# Tuning a nanobody against a cytochrome c domain protein

How does a binder cover a greasy patch that is ringed with charge? The site on this target, a cytochrome c domain-containing protein from Acidobacteriota, poses that problem. Its helices present aliphatic, aromatic and proline side chains beside charged ones, and the neighboring loops add more polar groups.

Target sequence: MSIPRLALAVLLCGATLAAQPKKEPPPFGGDYPKYWLDVCARCHGVNGNGRDNAGSPLPDNGFDFTDSRKAGRKKDSDWVRITLEGKEKMPAFKGKLTPEQAQKMVTDIIRPFGARH

Starting nanobody (VHH, 125 residues): DVQLVESGGGLVNPGGSLRLSCAASGRPVSVYQVGWFRQAPGKEREFVVAINVLGNTKDAVSLEGRFTISRDNAKNTVYLQINSLRPEDTAVYYCASVFKLSEIVFASEEDYDYWGQGTLVTVSS

Structures and binding effects here are computed, and none has been tested by experiment. Numbering runs sequentially along each chain and follows no antibody scheme. Every mutation is in the binder, and each mutant is built from the running best, initially the starting nanobody.

## 1. Positions 31, 99 and 113

The first mutant combines V31->L in CDR1 with F99->D and D113->L in CDR3. V31 rests on target P33 and I109, F99 lies against target I109, P112 and F113, and D113 has no steady partner.

For binding, the combination is predicted to be very harmful, and no reliable pose emerges. Putting a carboxylate on a nonpolar patch is a plausible cause, since it must shed water with little in return, but the other mutations may contribute.

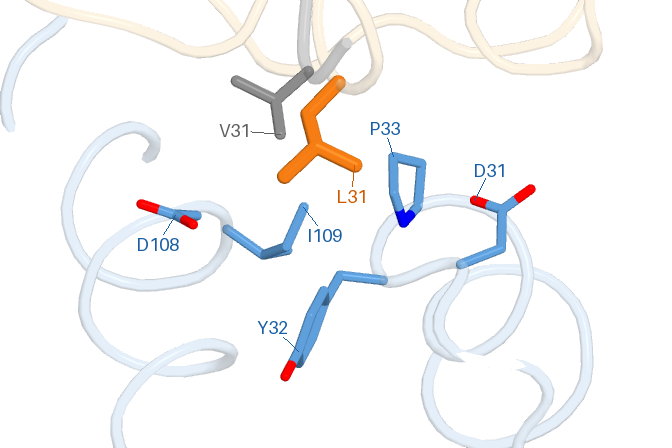
V31->L, overlaid on the earlier pose near target P33, D108 and I109, with the old side chain gray, the new one orange and target residues blue. Throughout, dashed lines are the polar contacts of just the one model drawn; a bond that most other predictions lack is treated as absent in the text.

## 2. Positions 56 and 98

N56->D in CDR2 is paired with V98->T in CDR3. Neither original residue touches the target consistently.

Built from the running best, this mutant is modeled as a much weaker binder, with an uncertain placement. The contacts do not explain why. An effect on loop shape or overall charge is possible.

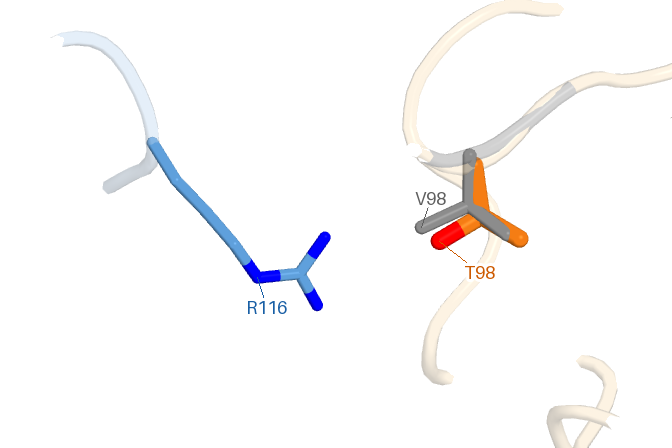
V98->T, overlaid on the earlier pose with target R116.

## 3. Positions 99, 101 and 111

Next come F99->W, L101->V and D111->E, all in CDR3. F99 covers target I109, P112 and F113, while L101 meets target W36, I109 and F113. D111 makes no lasting contact.

The prediction flags a possible large loss of affinity, and the binder finds no convincing pose. Both packing residues stay hydrophobic, so shape may be the issue: tryptophan needs more room, and valine has less reach.

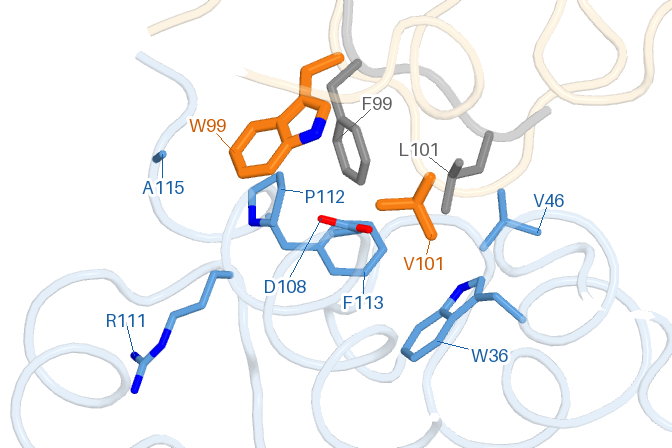
L101->V and F99->W, overlaid on the earlier pose among target W36, P112 and F113.

## 4. Positions 98 and 99

This mutant carries V98->W and F99->R. V98 has no regular target contact, whereas its neighbor F99 sits on the target's I109, P112 and F113 patch.

The mutant is expected to rank far below the running best as a binder, and it cannot be placed with confidence. Arginine may suit the nonpolar patch poorly, or tryptophan may distort the base of CDR3.

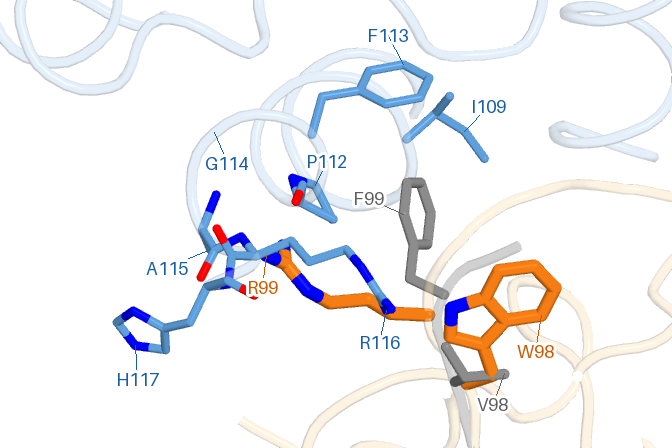
F99->R and V98->W, overlaid on the earlier pose near target I109, P112 and F113.

## 5. Positions 30, 98 and 101

S30->D in CDR1 joins V98->F and L101->F. S30 grazes target P33, V98 has no steady partner, and L101 nestles against target W36, I109 and F113.

The model reports severely impaired binding and no dependable pose. A rigid ring may not fit where leucine does, though position 98 has also changed in two earlier mutants with large predicted losses.

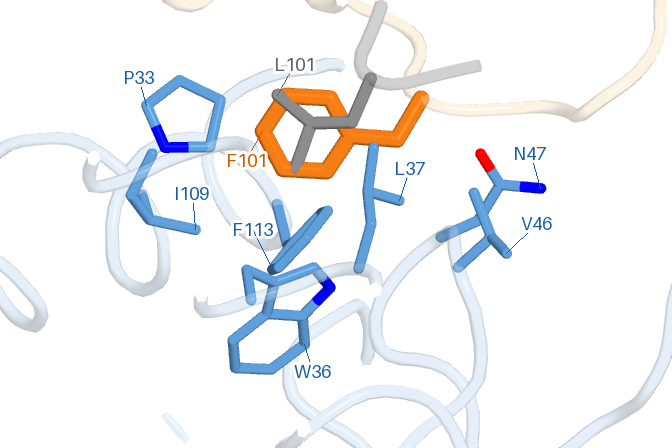
L101->F among target W36, L37, I109 and F113.

## 6. Positions 29, 99 and 112

Consider V29->I in CDR1 with F99->H and Y112->F in CDR3. Of the original residues, only F99 holds steady contact, with target I109, P112 and F113.

The set is predicted to help binding, and all three mutations enter the running best. H99 keeps the packing and adds a hydrogen bond to the backbone of target I109, while I29 and F112 make no steady contact. Binder R27 now reaches target P112, L101 reaches target L37, and V31 trades target P33 for D108. Histidine plausibly fits because it is another flat ring of modest size, but its share of the gain is unknown.

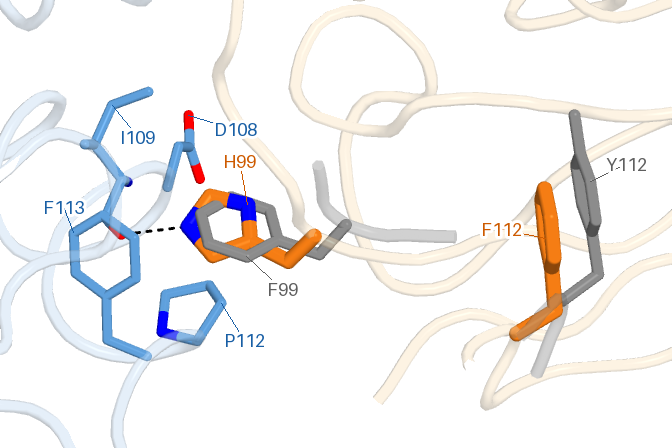
F99->H and Y112->F, shown with target D108, I109, P112 and F113.

## 7. Positions 100 and 101

K100->R and L101->V alter adjacent CDR3 residues. K100 only brushes target N47, while L101 contacts target W36, L37, I109 and F113.

The computed effect on binding is strongly harmful, leaving no trustworthy pose. Valine branches close to the backbone and may be too short to span this cluster, although arginine's role is not separated out.

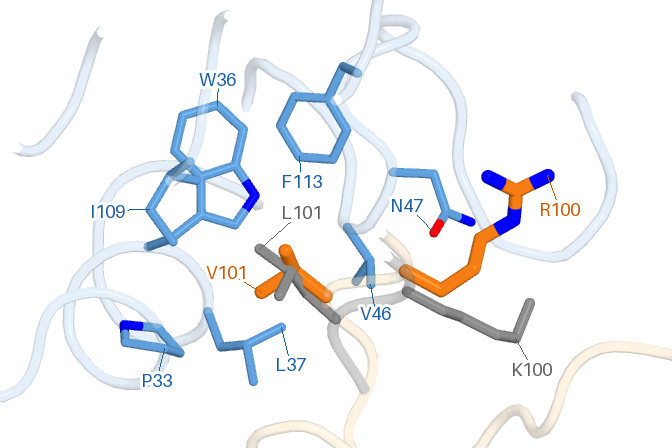
L101->V and K100->R near target W36, L37, N47 and I109.

## 8. Positions 31 and 56

V31->T is combined with N56->R. V31 leans on target D108 and I109, and N56 has no stable contact.

This mutant is the stronger binder in the model and becomes the running best, with both mutations kept. T31 preserves the packing and hydrogen bonds to the backbone of target D108. Threonine is shaped much like valine, so it can probably add a hydroxyl without disturbing the fit. R56 has no steady partner, but an indirect contribution remains possible.

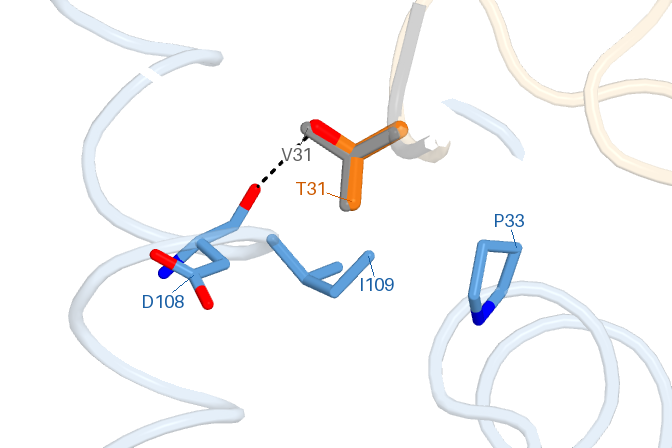
V31->T beside target P33, D108 and I109.

## 9. Positions 99 and 106

H99->F restores the original ring, alongside F106->L in CDR3. H99 packs against target I109, P112 and F113 and bonds to the I109 backbone. F106 has no consistent contact.

The prediction flags affinity as probably little changed, so the running best stays. F99 retains the packing without the hydrogen bond, and L106 finds no partner. Binder K100 gains a hydrogen bond to target N47, but the bonds from T31 to target D108 and from L101 to target N47 disappear, as does R27's contact with target P112. Either ring seems workable at 99, though F106->L could mask a difference.

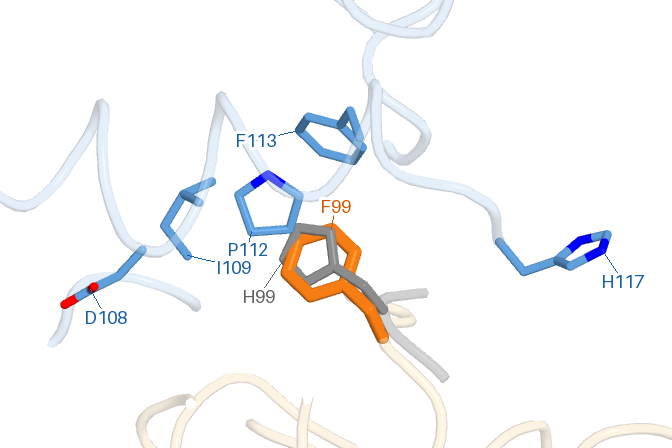
H99->F against target I109, P112 and F113.

## 10. Positions 27 and 101

Here the mutations are R27->V in CDR1 and L101->Y. R27 bonds to the backbone of target T107 and rests on P112. L101 contacts target W36, L37, I109 and F113, and its backbone bonds to target N47.

The modeled mutant likely ranks far below the running best for binding, and its pose is unresolved. Tyrosine may crowd the space that leucine fills, while valine cannot supply arginine's side-chain hydrogen bonding.

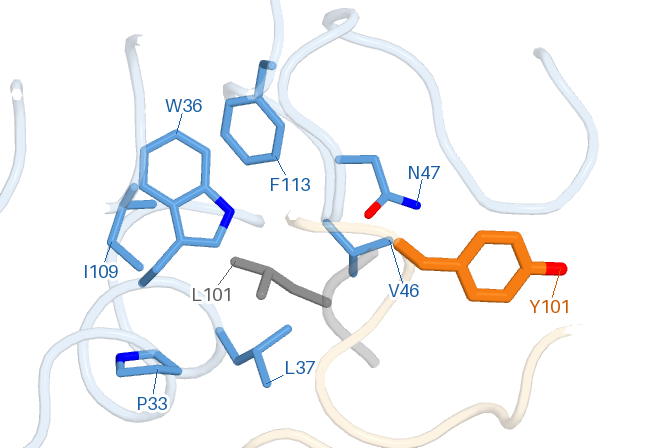
L101->Y, overlaid on the earlier pose among target W36, L37, I109 and F113.

## 11. Positions 28 and 32

P28->Y and Y32->I both change CDR1. P28 sits against target D108, and Y32 lightly touches target P112.

The calculation gives badly impaired binding, without a credible pose. Proline restricts the backbone, so replacing it may loosen the loop that presents R27 and T31. Losing the Y32 ring could also matter.

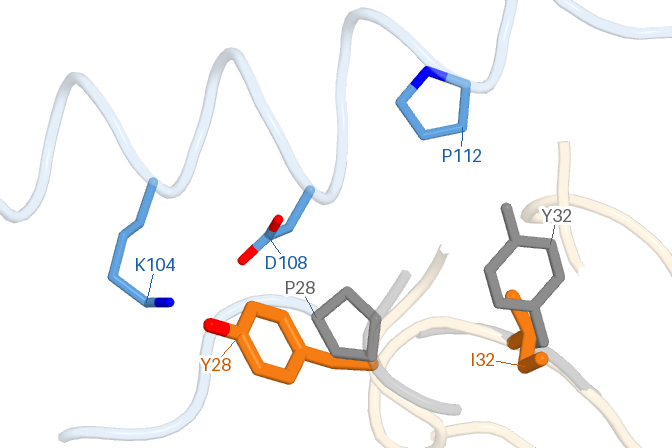
P28->Y and Y32->I, overlaid on the earlier pose near target K104, D108 and P112.

## 12. Positions 27 and 113

R27->L comes with D113->E. R27 engages target P112 and the T107 backbone. In the running best, D113 forms a salt bridge with target R116 and touches H117.

Together they are predicted to leave binding about the same, and neither is kept. L27 has no steady contact, and binder L101 loses target L37. E113 gives up the salt bridge, but both it and binder Y114 pack against and hydrogen bond to target H117. These gains may offset the losses.

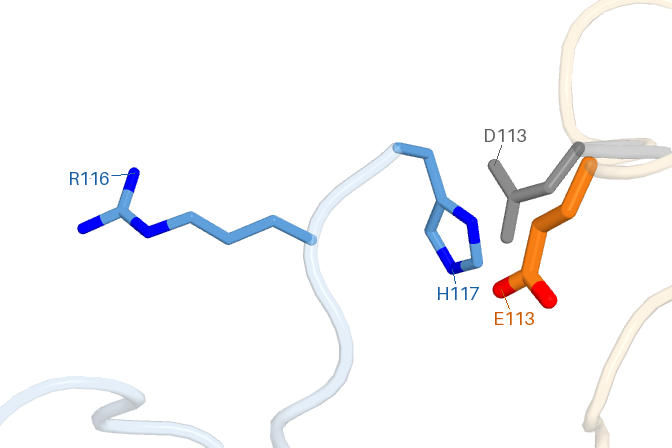
D113->E beside target R116 and H117.

## 13. Positions 99 and 114

This mutant pairs H99->D with Y114->F at the end of CDR3. H99 covers target I109, P112 and F113 and bonds to the I109 backbone, while Y114 skims target A115.

The pair is predicted to be very harmful to binding, and no pose is reliable. Aspartate lacks a ring for packing and normally cannot donate a hydrogen bond to a backbone carbonyl. That is a likely explanation, although Y114->F is not cleared.

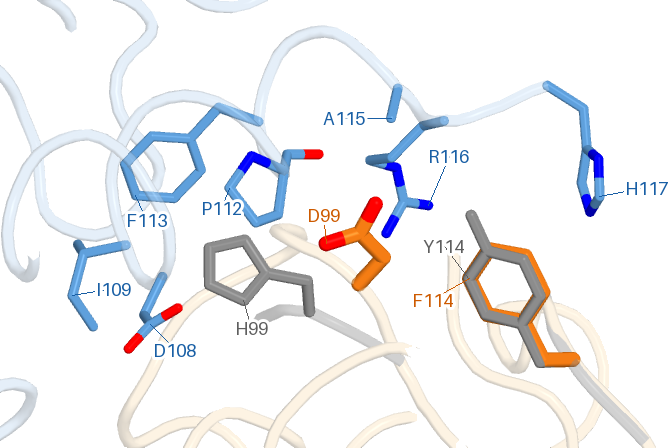
H99->D and Y114->F, overlaid on the earlier pose near target I109, P112, F113 and A115.

## 14. Positions 102, 103 and 111

S102->W, E103->W and D111->Y bring aromatic rings into CDR3. S102 and E103 make glancing contact with target L37, as D111 does with target R116.

Compared with the running best, this is a far weaker predicted binder, with no settled placement. The added bulk may clash or reshape the loop carrying L101, and removing two acids also changes its charge.

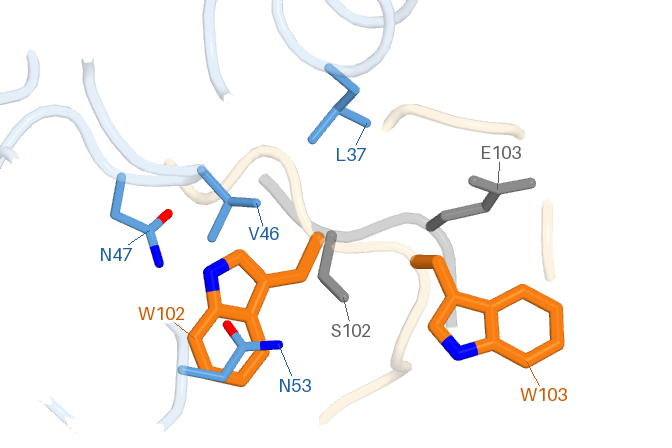
S102->W and E103->W, overlaid on the earlier pose near target L37, V46, N47 and N53.

## 15. Positions 27, 113 and 114

R27->N accompanies D113->E and Y114->F. R27 contacts target T107 and P112, D113 pairs with target R116 and touches H117, and Y114 just reaches target A115.

The model flags a possible affinity loss, so the running best stands. N27 only grazes T107 and P112, E113 touches R116 without a salt bridge, and F114 has no steady contact. Unlike in mutant 12, no new bonds to target H117 appear, which may leave the loss of R27 uncompensated.

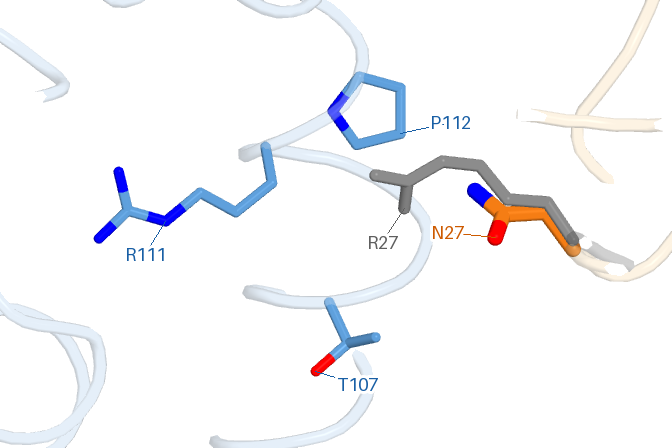
R27->N near target T107, R111 and P112.

## 16. Positions 106 and 113

F106->L returns, now with D113->H. F106 has no regular partner, while D113 makes its salt bridge to target R116 and touches H117.

This mutant is expected to rank above the running best as a binder, and it takes over with both mutations. H113 loses the salt bridge but packs against target H117, as binder Y114 now does too. L106 makes no steady contact. Ring packing may be worth more here than an exposed ion pair, although F106->L could contribute indirectly.

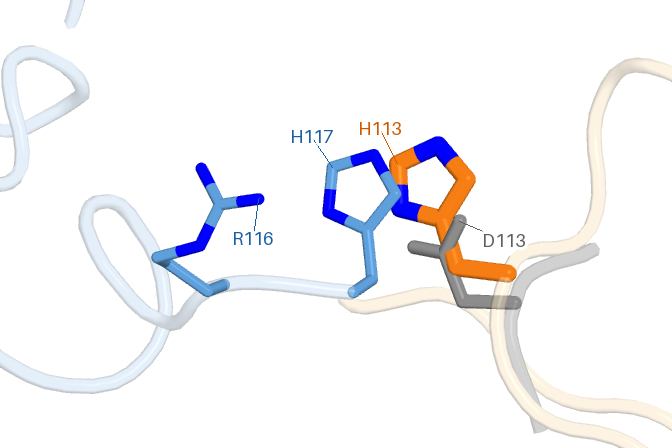
D113->H beside target R116 and H117.

## 17. Positions 101 and 114

L101->N is paired with Y114->F. L101 contacts target W36, L37, I109 and F113, with a backbone bond to target N47. Y114 rests on target H117.

The model shows greatly impaired binding, and the pose shifts. N101 keeps W36, L37 and the N47 bond but loses I109 and F113, and binder T31 stops packing against target D108. Since F114 still meets H117, the likelier cause is a polar amide replacing leucine in the hydrophobic cluster.

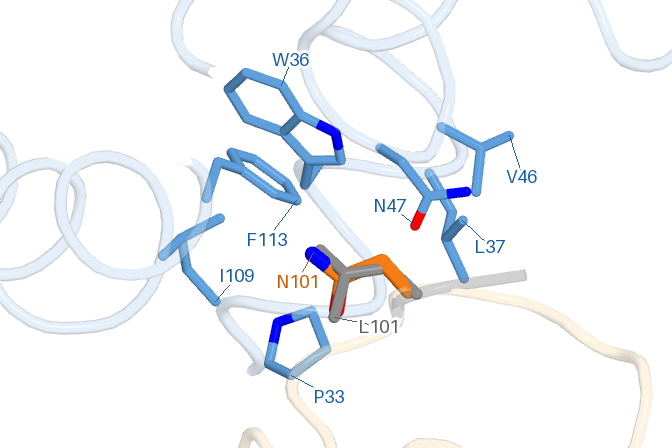
L101->N among target W36, L37, N47, I109 and F113.

## 18. Positions 27 and 114

Take R27->T with Y114->N. R27 bonds to the target's T107 backbone and lies on P112, while Y114 packs against target H117.

The pair is predicted to hurt binding and is not adopted. Neither new residue holds a steady contact, and binder K100 no longer packs against target N47. The shorter side chains probably fall short of their partners at both edges of the interface.

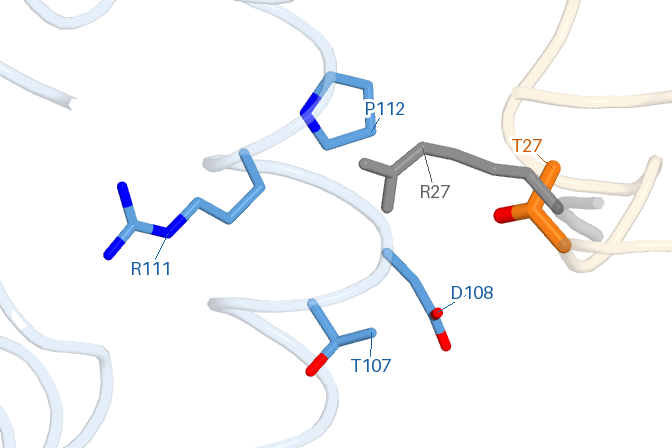
R27->T near target T107, D108, R111 and P112.

## What this target wants from a binder

The overall best is mutant 16, carrying V29->I, V31->T, N56->R, F99->H, F106->L, Y112->F and D113->H. It has a confidently modeled interface and is predicted to bind far better than the start.

Final sequence: DVQLVESGGGLVNPGGSLRLSCAASGRPISTYQVGWFRQAPGKEREFVVAINVLGRTKDAVSLEGRFTISRDNAKNTVYLQINSLRPEDTAVYYCASVHKLSEIVLASEEDFHYWGQGTLVTVSS

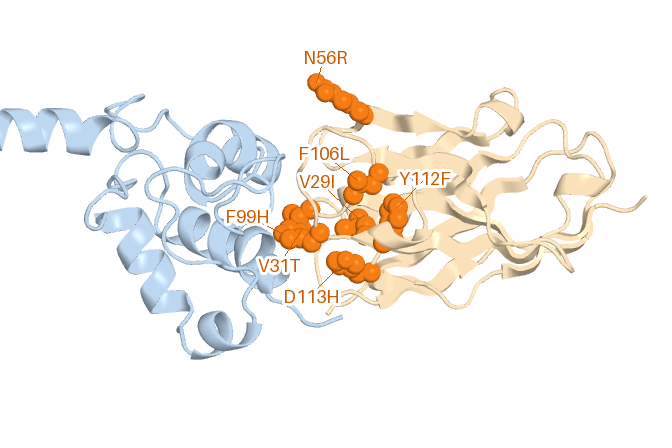
The final complex, with the target pale blue, the binder pale orange and side chains that differ from the start as orange spheres.

No mutation was tried alone, so these preferences are inferences. At the center, the predictions favor leucine at binder position 101, spanning target W36, L37, I109 and F113. They also favor a modest flat ring at 99, histidine or phenylalanine, over target I109, P112 and F113. Binder V53 and L54, never varied, extend the packing to target P33, K34 and L37.

Around that center, the predictions favor a small hydroxyl-bearing residue, T31, bonding to the target's D108 backbone, with P28 retained nearby. R27 reaches target T107 and P112, though its loss appears tolerable when other contacts compensate. Rings at 113 and 114 suit target H117, and a salt bridge to target R116 seems dispensable.

The predictions argue against charge or a larger ring at 99, against shorter, aromatic or polar replacements at 101, and against loading CDR3 with bulky aromatics. They also favor leaving V98 alone: it has no steady target contact, yet every mutant that changes it suffers a large predicted loss.